How does a small protein hold a surface that is greasy in one spot and charged in the next? Here an exposed aromatic ring and a few nonpolar strand residues sit among acids and bases of both signs. A binder has to cover the nonpolar parts without burying a charge that has no partner.

The target is a DUF2845 domain-containing protein from unclassified Pseudomonas, and the binder is a 77-residue minibinder. Nothing described here has been made or tested in a lab: the structures and the binding outcomes are all computed.

Target sequence: MSRSLTCAILTLTVLLTSPAQASTMRCGSQLISVGDHAFEVERKCGTPVSQAVIGSKESFSGNYRYSEQVRIEEWIYGPDHGMYRYLRFEGGRLIRIDSKRGQ

Starting binder sequence: QDFSPEDQRLIQELLELLRELDREYGYSPSPPGEGYSPYERAFATYLLRQYRRFNPGPVDRDALRRFSEREYRFYRQ

This is the structural model for those sequences.
């Protein structure tokens, strides 16, 4: 007769810090939104603390008849009350806004 | 504001280009007989600054024009 030994598996819960994703961002009395062009973002929010080209990608149009290389940029705003905003642009268009608390 | 004479000339050329592109894409230009709007001037200034950020060295005016046409296309997307 065999008895199964029950091993207690301790599950270590790892606290994951994920950046918050938003579709809008306030800059003073003005708002910018995903889909806005980088010109409008800079006009409303001013100069970011960091601007970097972080890559490039092909952008297709005309049912893949045409392609262009577009820059991928990351702009960083903040800190504002310990928060940083990370803005991703593809071909000059705002695609994503992430918020992350700095330490 | 503190633009060099070369930059002032380039911004003027970009302002003219932006009006050509507005007409080509079917957008209404500024009313006749008026100067460029603060918005138009800001856009032309933005284009030159972005071009210089990506293209250090002497400005190639044909390359600046092509860059600006591409940026305008994405702006209107």
């Amino acid at each position: 007769m065999s008895r199964s030994l029950t091993c207690a598996i301790l599950t270590l819960t790892v606290l994951l810090t994920s950046p918050a994703q938003a579709s809008t961002m306030r800059c003073g009395s003005q708002l910018i939104s995903v889909g806005d062009h980088a010109f409008e973002v800079e006009r409303k929010c001013g100069t970011p603390v960091s601007q970097a080209v972080i890559g490039s990608k092909e952008s297709f149009s005309g049912n893949y008849r045409y392609s262009e290389q577009v820059r991928i940029e990351e702009w960083i705003y903040g800190p504002d009350h310990g928060m940083y905003r990370y803005l991703r642009f593809e071909g000059g268009r705002l695609i994503r806004i992430d918020s992350k608390r700095g330490q | 504001q503190d633009f060099s004479p070369e930059d002032q000339r380039l911004i003027q050329e970009l302002l003219e280009l932006l009006r050509e592109l507005d007409r080509e894409y079917g957008y209404s230009p500024s009313p006749p007989g008026e100067g460029y709007s603060p918005y138009e001037r800001a856009f032309a200034t933005y284009l030159l600054r972005q071009y210089r950020r990506f293209n250090p060295g002497p400005v190639d005016r044909d390359a600046l024009r092509r860059f600006s046409e591409r940026e305008y296309r994405f702006y209107r997307q």

On the target, Phe39 and its neighbor His37 form one nonpolar patch, and Val53 and Val70 lie on nearby strands. Around them are Glu42, Glu68 and Glu73, along with Arg43, Arg71 and Arg93. The starting binder meets this surface with helix 2 and helix 3. In each trial, the variant is compared with the parent, the best design so far.

### Trial 1: Y46M + F54D

Is binding to the target predicted to be preserved in the Y46M + F54D variant?

Result: No, it's reduced, by a large margin in the prediction. The parent stays.

Both residues are in the binder's helix 2. In the parent, Tyr46 packs against target His37, Ala38 and Phe39, while Phe54 covers Val53, Arg71 and Glu73. The variant has no reliable modelled pose, so its new contacts are unknown. One likely problem is Asp54, which puts a charge where a nonpolar ring had been, close to target Glu73.

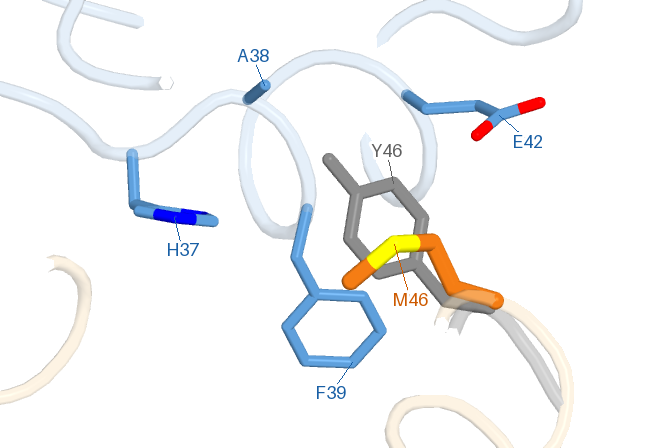
Y46M laid onto the earlier design's pose, with the old side chain in gray, the new one in orange and target residues His37, Ala38, Phe39 and Glu42 in blue. In every panel, a dashed line is a polar contact in that particular model; the description keeps to bonds found in a majority of the models.

### Trial 2: F54Q

Determine whether the F54Q variant is predicted to retain, exceed, or fall short of the parent's binding.

Result: It falls short of it, a plain predicted loss. The parent stays.

This edit tests position 54 alone. Gln is neutral, so charge can't be the issue here. It is polar, though, and probably a poorer match than Phe for target Val53 and the flat contact with Arg71. The model gives no dependable pose to confirm this.

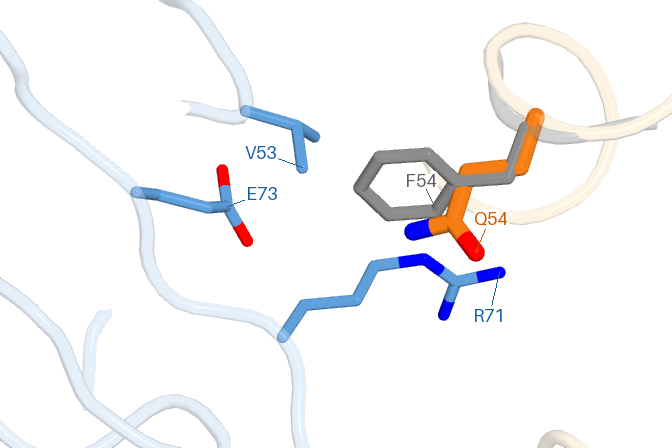
F54Q laid onto the earlier design's pose, with target residues Val53, Arg71 and Glu73.

### Trial 3: F54R + Y75L

Does the F54R + Y75L variant outperform the parent at predicted binding?

Result: No, it underperforms, and the predicted drop is large. The parent stays.

Phe54 has the role described above. Tyr75, in the binder's helix 3, packs on target His37, and its backbone hydrogen-bonds to Arg93. The variant's pose is unreliable, so the two edits can't be separated. Arg54 would bring a positive charge toward target Arg71, which may be part of the trouble.

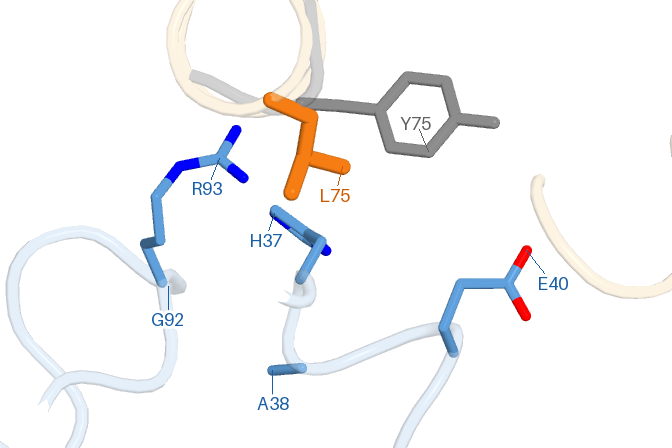
Y75L laid onto the earlier design's pose, with target residues His37, Ala38, Glu40, Gly92 and Arg93.

### Trial 4: Q50P + R53E

Real talk, is Q50P + R53E bad news for predicted binding?

Result: Yes, predicted binding suffers plainly. The parent stays.

Both positions are in helix 2. Gln50 makes only slight contact with target Gln51 and Glu73, but Arg53 packs on Gln51 and forms a salt bridge with Glu73. Glu53 would swap that attraction for repulsion, a likely cost. Proline within a helix is also risky, and with no trustworthy pose the blame can't be divided.

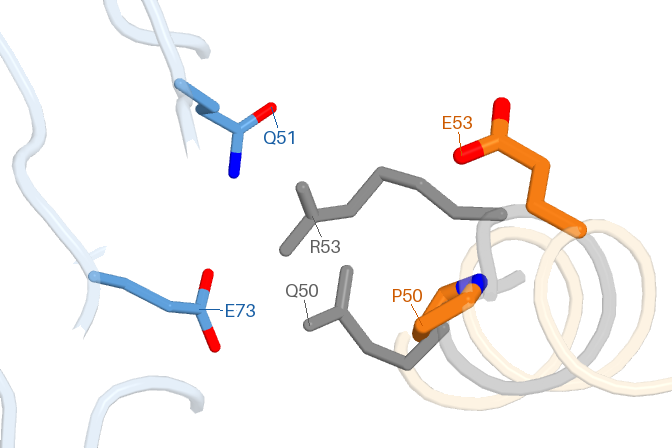
R53E and Q50P laid onto the earlier design's pose, with target residues Gln51 and Glu73.

### Trial 5: F43I + Q50M

Is predicted binding preserved in the F43I + Q50M variant?

Result: No, it's strongly reduced in the prediction. The parent stays.

Phe43, in helix 2, packs on target Phe39, and Gln50 sits at the edge of the interface. Both replacements are nonpolar, so polarity doesn't offer an easy explanation. The variant has no well-defined pose, and the cause stays open.

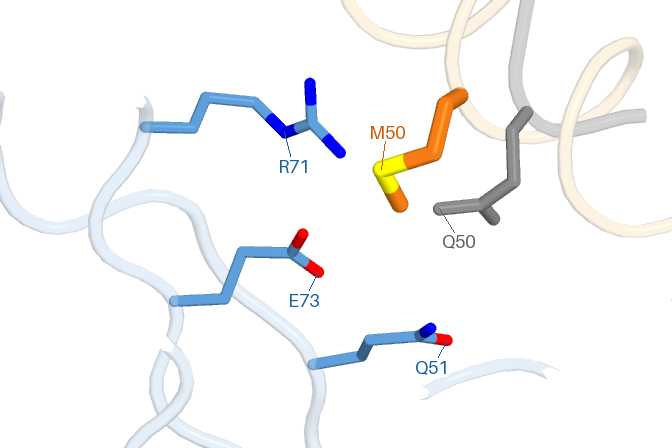
Q50M, with target residues Gln51, Arg71 and Glu73.

### Trial 6: Y39W + R49Y

Determine whether the Y39W + R49Y variant is predicted to retain, exceed, or fall short of the parent's binding.

Result: It falls short of it, by a plain predicted margin. The parent stays.

In helix 2, Tyr39 packs on target Phe39 and Arg43 and hydrogen-bonds to Glu40. Arg49 forms a salt bridge with Glu42. Trp keeps an aromatic ring at 39, whereas Tyr at 49 gives up the positive charge. Either edit could be responsible, and the pose is too uncertain to say which.

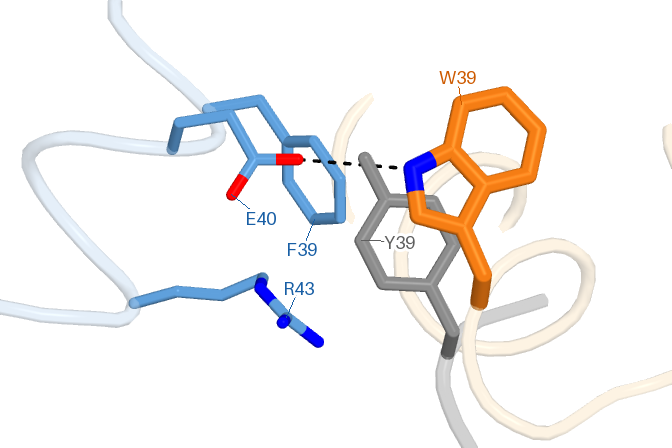
Y39W, with target residues Phe39, Glu40 and Arg43.

### Trial 7: F43L + F74L

Does the F43L + F74L variant outperform the parent at predicted binding?

Result: Yes, it outperforms, a plain predicted gain. Both edits are carried forward in the new parent.

Leu43 still packs on target Phe39. In helix 3, Phe74 had packed on Val70 and Gly91. Leu74 loses that packing but keeps its backbone hydrogen bond to Arg93. The interface gains no contact, so the listed contacts don't explain the improvement, and the two edits share the credit.

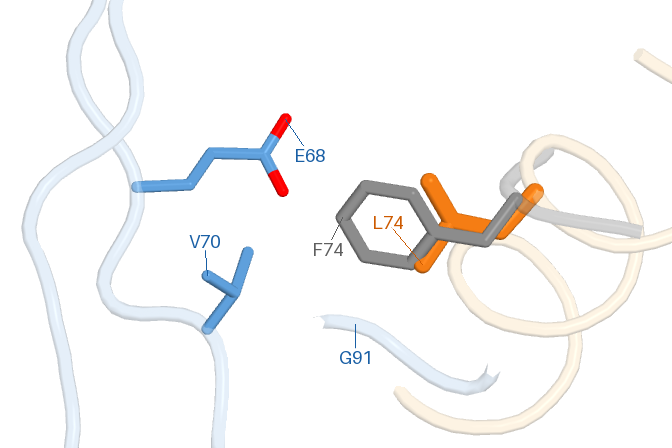
F74L, with target residues Glu68, Val70 and Gly91.

### Trial 8: Y75I

Real talk, is Y75I bad news for predicted binding?

Result: No, good news: predicted binding rises plainly. Ile75 joins the parent.

In this parent, Tyr75 packs on target His37 and Phe39, and its backbone hydrogen-bonds to Arg93. Ile75 loses the hydrogen bond but keeps both packing contacts. Elsewhere, the binder's Arg70 forms a salt bridge with target Glu68. A fully nonpolar side chain probably suits the surface around Phe39.

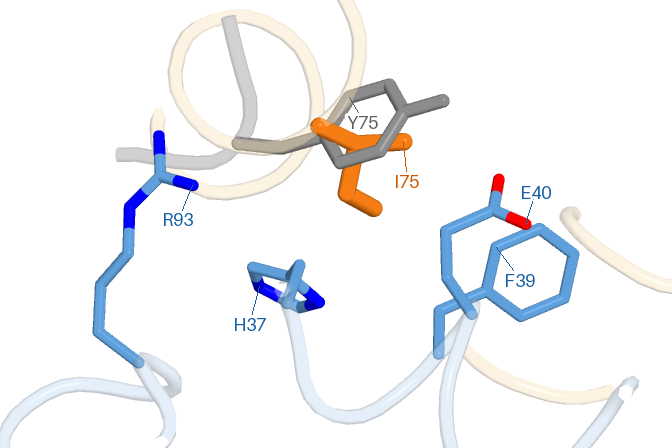
Y75I, with target residues His37, Phe39, Glu40 and Arg93.

### Trial 9: A42D + Q50A

Is predicted binding preserved in the A42D + Q50A variant?

Result: Preserved and improved, by a plain predicted margin. Both edits enter the parent.

Asp42, in helix 2, still packs on target Phe39 and adds a salt bridge with Arg43. Ala50 makes only slight contact with Arg71. Nearby, the binder's Tyr46 gains a hydrogen bond to Arg71, Phe67 packs on Arg71, and Phe54 trades Glu73 for Ser56. The opposite charges at Asp42 and Arg43 may help, but the edits came together.

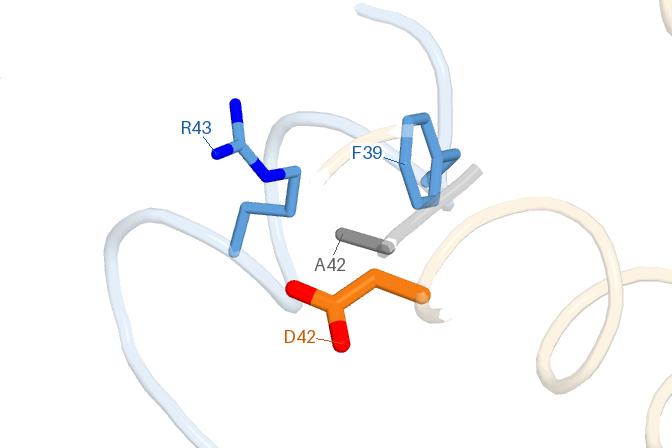
A42D, with target residues Phe39 and Arg43.

### Trial 10: F54I

Determine whether the F54I variant is predicted to retain, exceed, or fall short of the parent's binding.

Result: It retains it; the two are predicted to be about equal. The parent stays, with Phe54.

Phe54 packs on target Val53, Ser56 and Arg71, but Ile54 keeps only Arg71. The binder's Gln77 also loses its hydrogen bond to Arg93. Binding holds in the prediction even so, perhaps because Ile is still nonpolar, unlike the Gln tried here earlier.

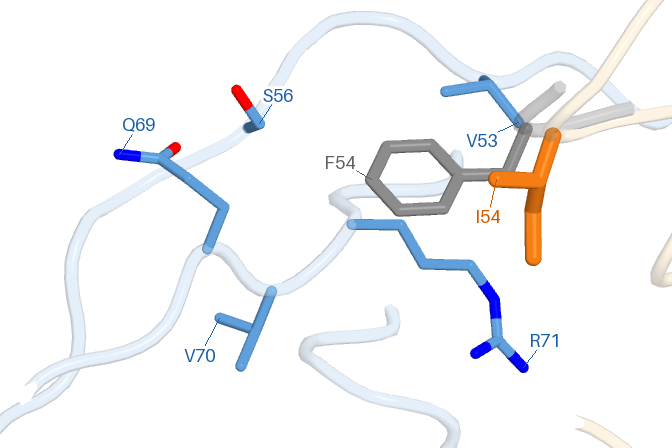
F54I, with target residues Val53, Ser56, Gln69, Val70 and Arg71.

### Trial 11: D42K

Does the D42K variant outperform the parent at predicted binding?

Result: No, they are predicted to perform alike. The parent keeps Asp42.

Lys42 loses the salt bridge with target Arg43, as expected when the charge is reversed, but still packs on Phe39. That salt bridge therefore seems to count for little, which weakens it as an explanation for the gain with A42D + Q50A.

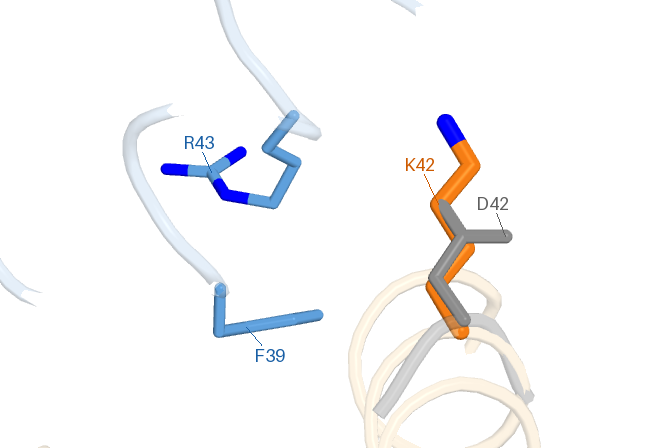
D42K, with target residues Phe39 and Arg43.

### Trial 12: A50Q + F54Q

Real talk, is A50Q + F54Q bad news for predicted binding?

Result: Yes, predicted binding suffers badly. The parent stays.

Gln50 makes slight contact with target Gln51 and Glu73. Gln54 keeps Arg71 but loses Val53 and Ser56. The binder's Tyr46 and Phe67 also lose their contacts with Arg71. Polar Gln at 54 is the likelier culprit, since it also did poorly alone in the starting design, though this pair doesn't isolate it.

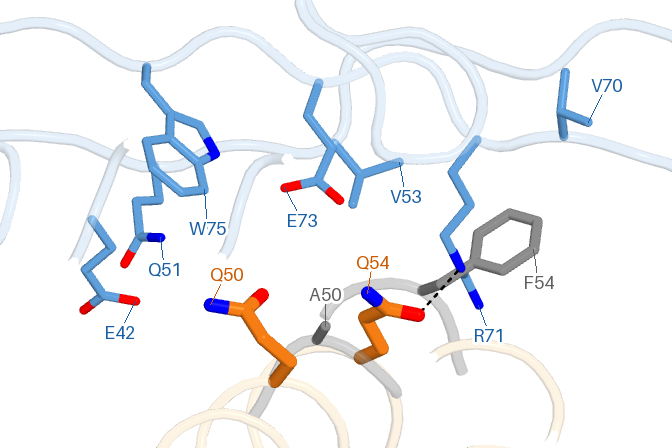
F54Q and A50Q, with target residues Glu42, Gln51, Val53, Val70, Arg71, Glu73 and Trp75.

### Trial 13: F67D + I75L

Is predicted binding preserved in the F67D + I75L variant?

Result: Yes, essentially preserved in the prediction. The parent stays.

Both positions are in helix 3. Asp67 loses the packing on target Arg71 and sits near Glu68, a like charge. Leu75 keeps His37 and Phe39 and adds Glu40. Leu74 loses its backbone hydrogen bond to Arg93, while Phe54 gains Gln69 and Val70. These gains and losses may offset one another.

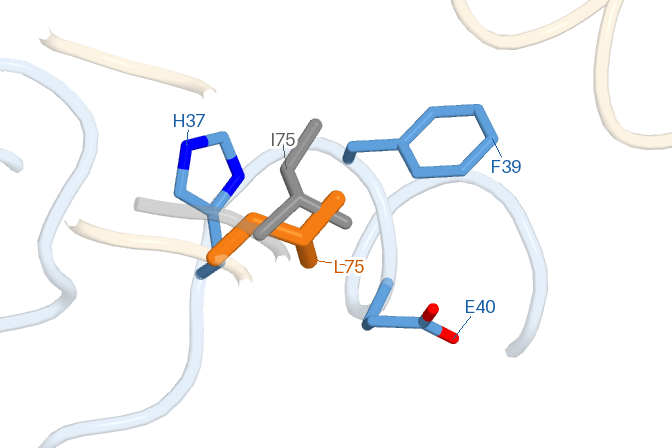
I75L, with target residues His37, Phe39 and Glu40.

### Trial 14: R49H + R53Y

Determine whether the R49H + R53Y variant is predicted to retain, exceed, or fall short of the parent's binding.

Result: It falls far short of it in the prediction. The parent stays.

Arg49 has a salt bridge with target Glu42 and a hydrogen bond to Gln51; His49 has no lasting contact. Tyr53 packs on Val53 but gives up Arg53's packing on Gln51 and salt bridge with Glu73. Contacts made by the binder's Tyr46, Phe54 and Phe67 are lost too. Losing positive charge opposite the target's acids may contribute, but the pair leaves each edit's share unknown.

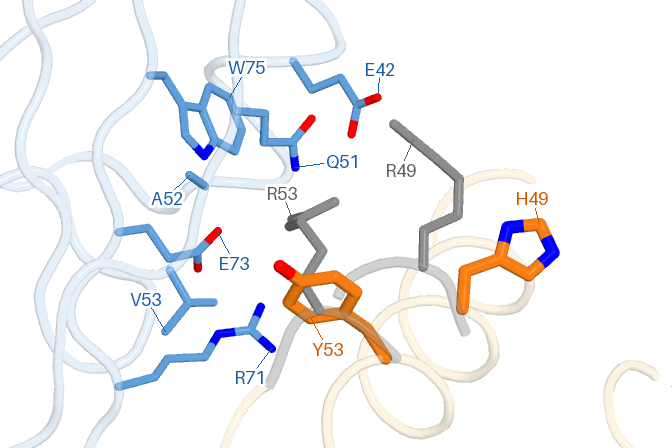
R53Y and R49H, with target residues Glu42, Gln51, Ala52, Val53, Arg71, Glu73 and Trp75.

### Trial 15: R49E

Does the R49E variant outperform the parent at predicted binding?

Result: No, they are predicted to perform alike. The parent keeps Arg49.

Glu49 loses the salt bridge with target Glu42 and the hydrogen bond to Gln51, and leaves two negative charges close together. The contacts suggest a penalty, yet none is predicted. Perhaps this spot is exposed enough for water to soften the repulsion.

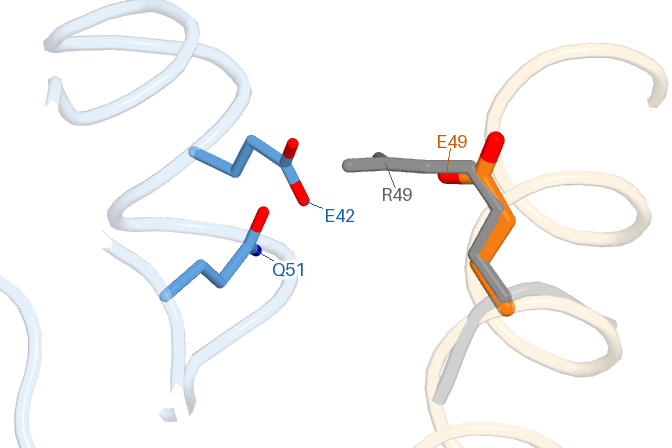
R49E, with target residues Glu42 and Gln51.

### Trial 16: L43F + L74M

Real talk, is L43F + L74M bad news for predicted binding?

Result: No, it's neutral news: predicted binding is about the same. The parent keeps both leucines.

Phe43 packs on target Phe39, just as Leu43 does. Met74 keeps the backbone hydrogen bond to Arg93 and adds packing on His37, Gly91 and Arg93, while Gln77 loses its hydrogen bond to Arg93. All these side chains are nonpolar, which may be why the swap is tolerated.

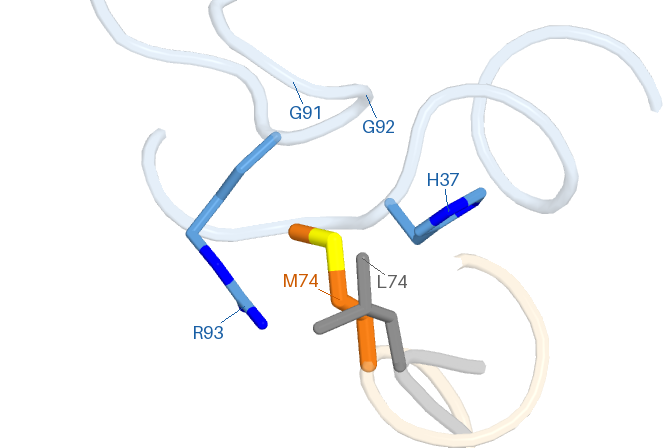
L74M, with target residues His37, Gly91, Gly92 and Arg93.

### Trial 17: R70A + E71T

Is predicted binding preserved in the R70A + E71T variant?

Result: No, it's reduced, with a large predicted loss. The parent stays.

In helix 3, Arg70 has a salt bridge with target Glu68. Glu71 has one with Arg71 and a hydrogen bond to His37. Ala70 makes no lasting contact, and Thr71 only grazes His37. Contacts from the binder's Tyr46, Phe54 and Phe67 are lost as well. Removing two opposite-charge pairs at once is a plausible cause, though neither edit was tried alone.

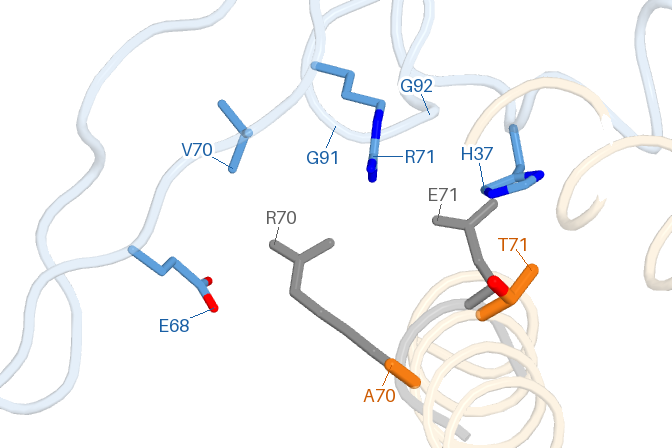
E71T and R70A, with target residues His37, Glu68, Val70, Arg71, Gly91 and Gly92.

### The final design

The best design is the parent that emerged from A42D + Q50A. It carries A42D, F43L, Q50A, F74L and Y75I, and is predicted to bind far better than the starting design.

Final binder sequence: QDFSPEDQRLIQELLELLRELDREYGYSPSPPGEGYSPYERDLATYLLRAYRRFNPGPVDRDALRRFSEREYRLIRQ

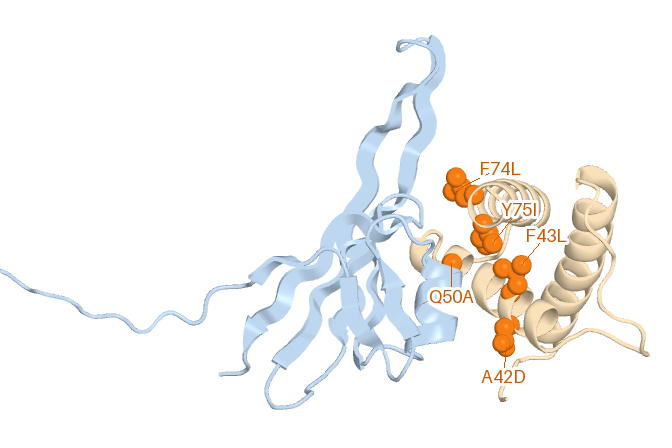
The whole final complex, with the target in pale blue, the binder in pale orange and the side chains that differ from the start as orange spheres.

### What this target wants from a binder

The predictions favor a nonpolar core flanked by well-placed charges. The clearest lesson is at binder position 54, facing target Val53 and Arg71: Phe and Ile serve about equally well, Gln is worse, and Asp and Arg appear only in variants that lose badly.

Around target Phe39 and His37, position 75 favors Ile, with Leu apparently tolerated. Leu and Phe both look workable at 43, as do Leu and Met at 74. Tyr39 and Tyr46 are worth keeping, though their replacements were tried only in pairs.

For charge, the predictions favor keeping Arg53 opposite target Glu73, and Arg70 and Glu71 opposite Glu68 and Arg71. That evidence also comes from paired edits. Not every salt bridge matters equally: reversing the charge at 42 or 49 changes little.

At position 50, small Ala is part of the best design, but its own share of the gain is unknown. Above all, avoid polar or charged side chains at 54, and be wary of stripping charges from 53, 70 and 71.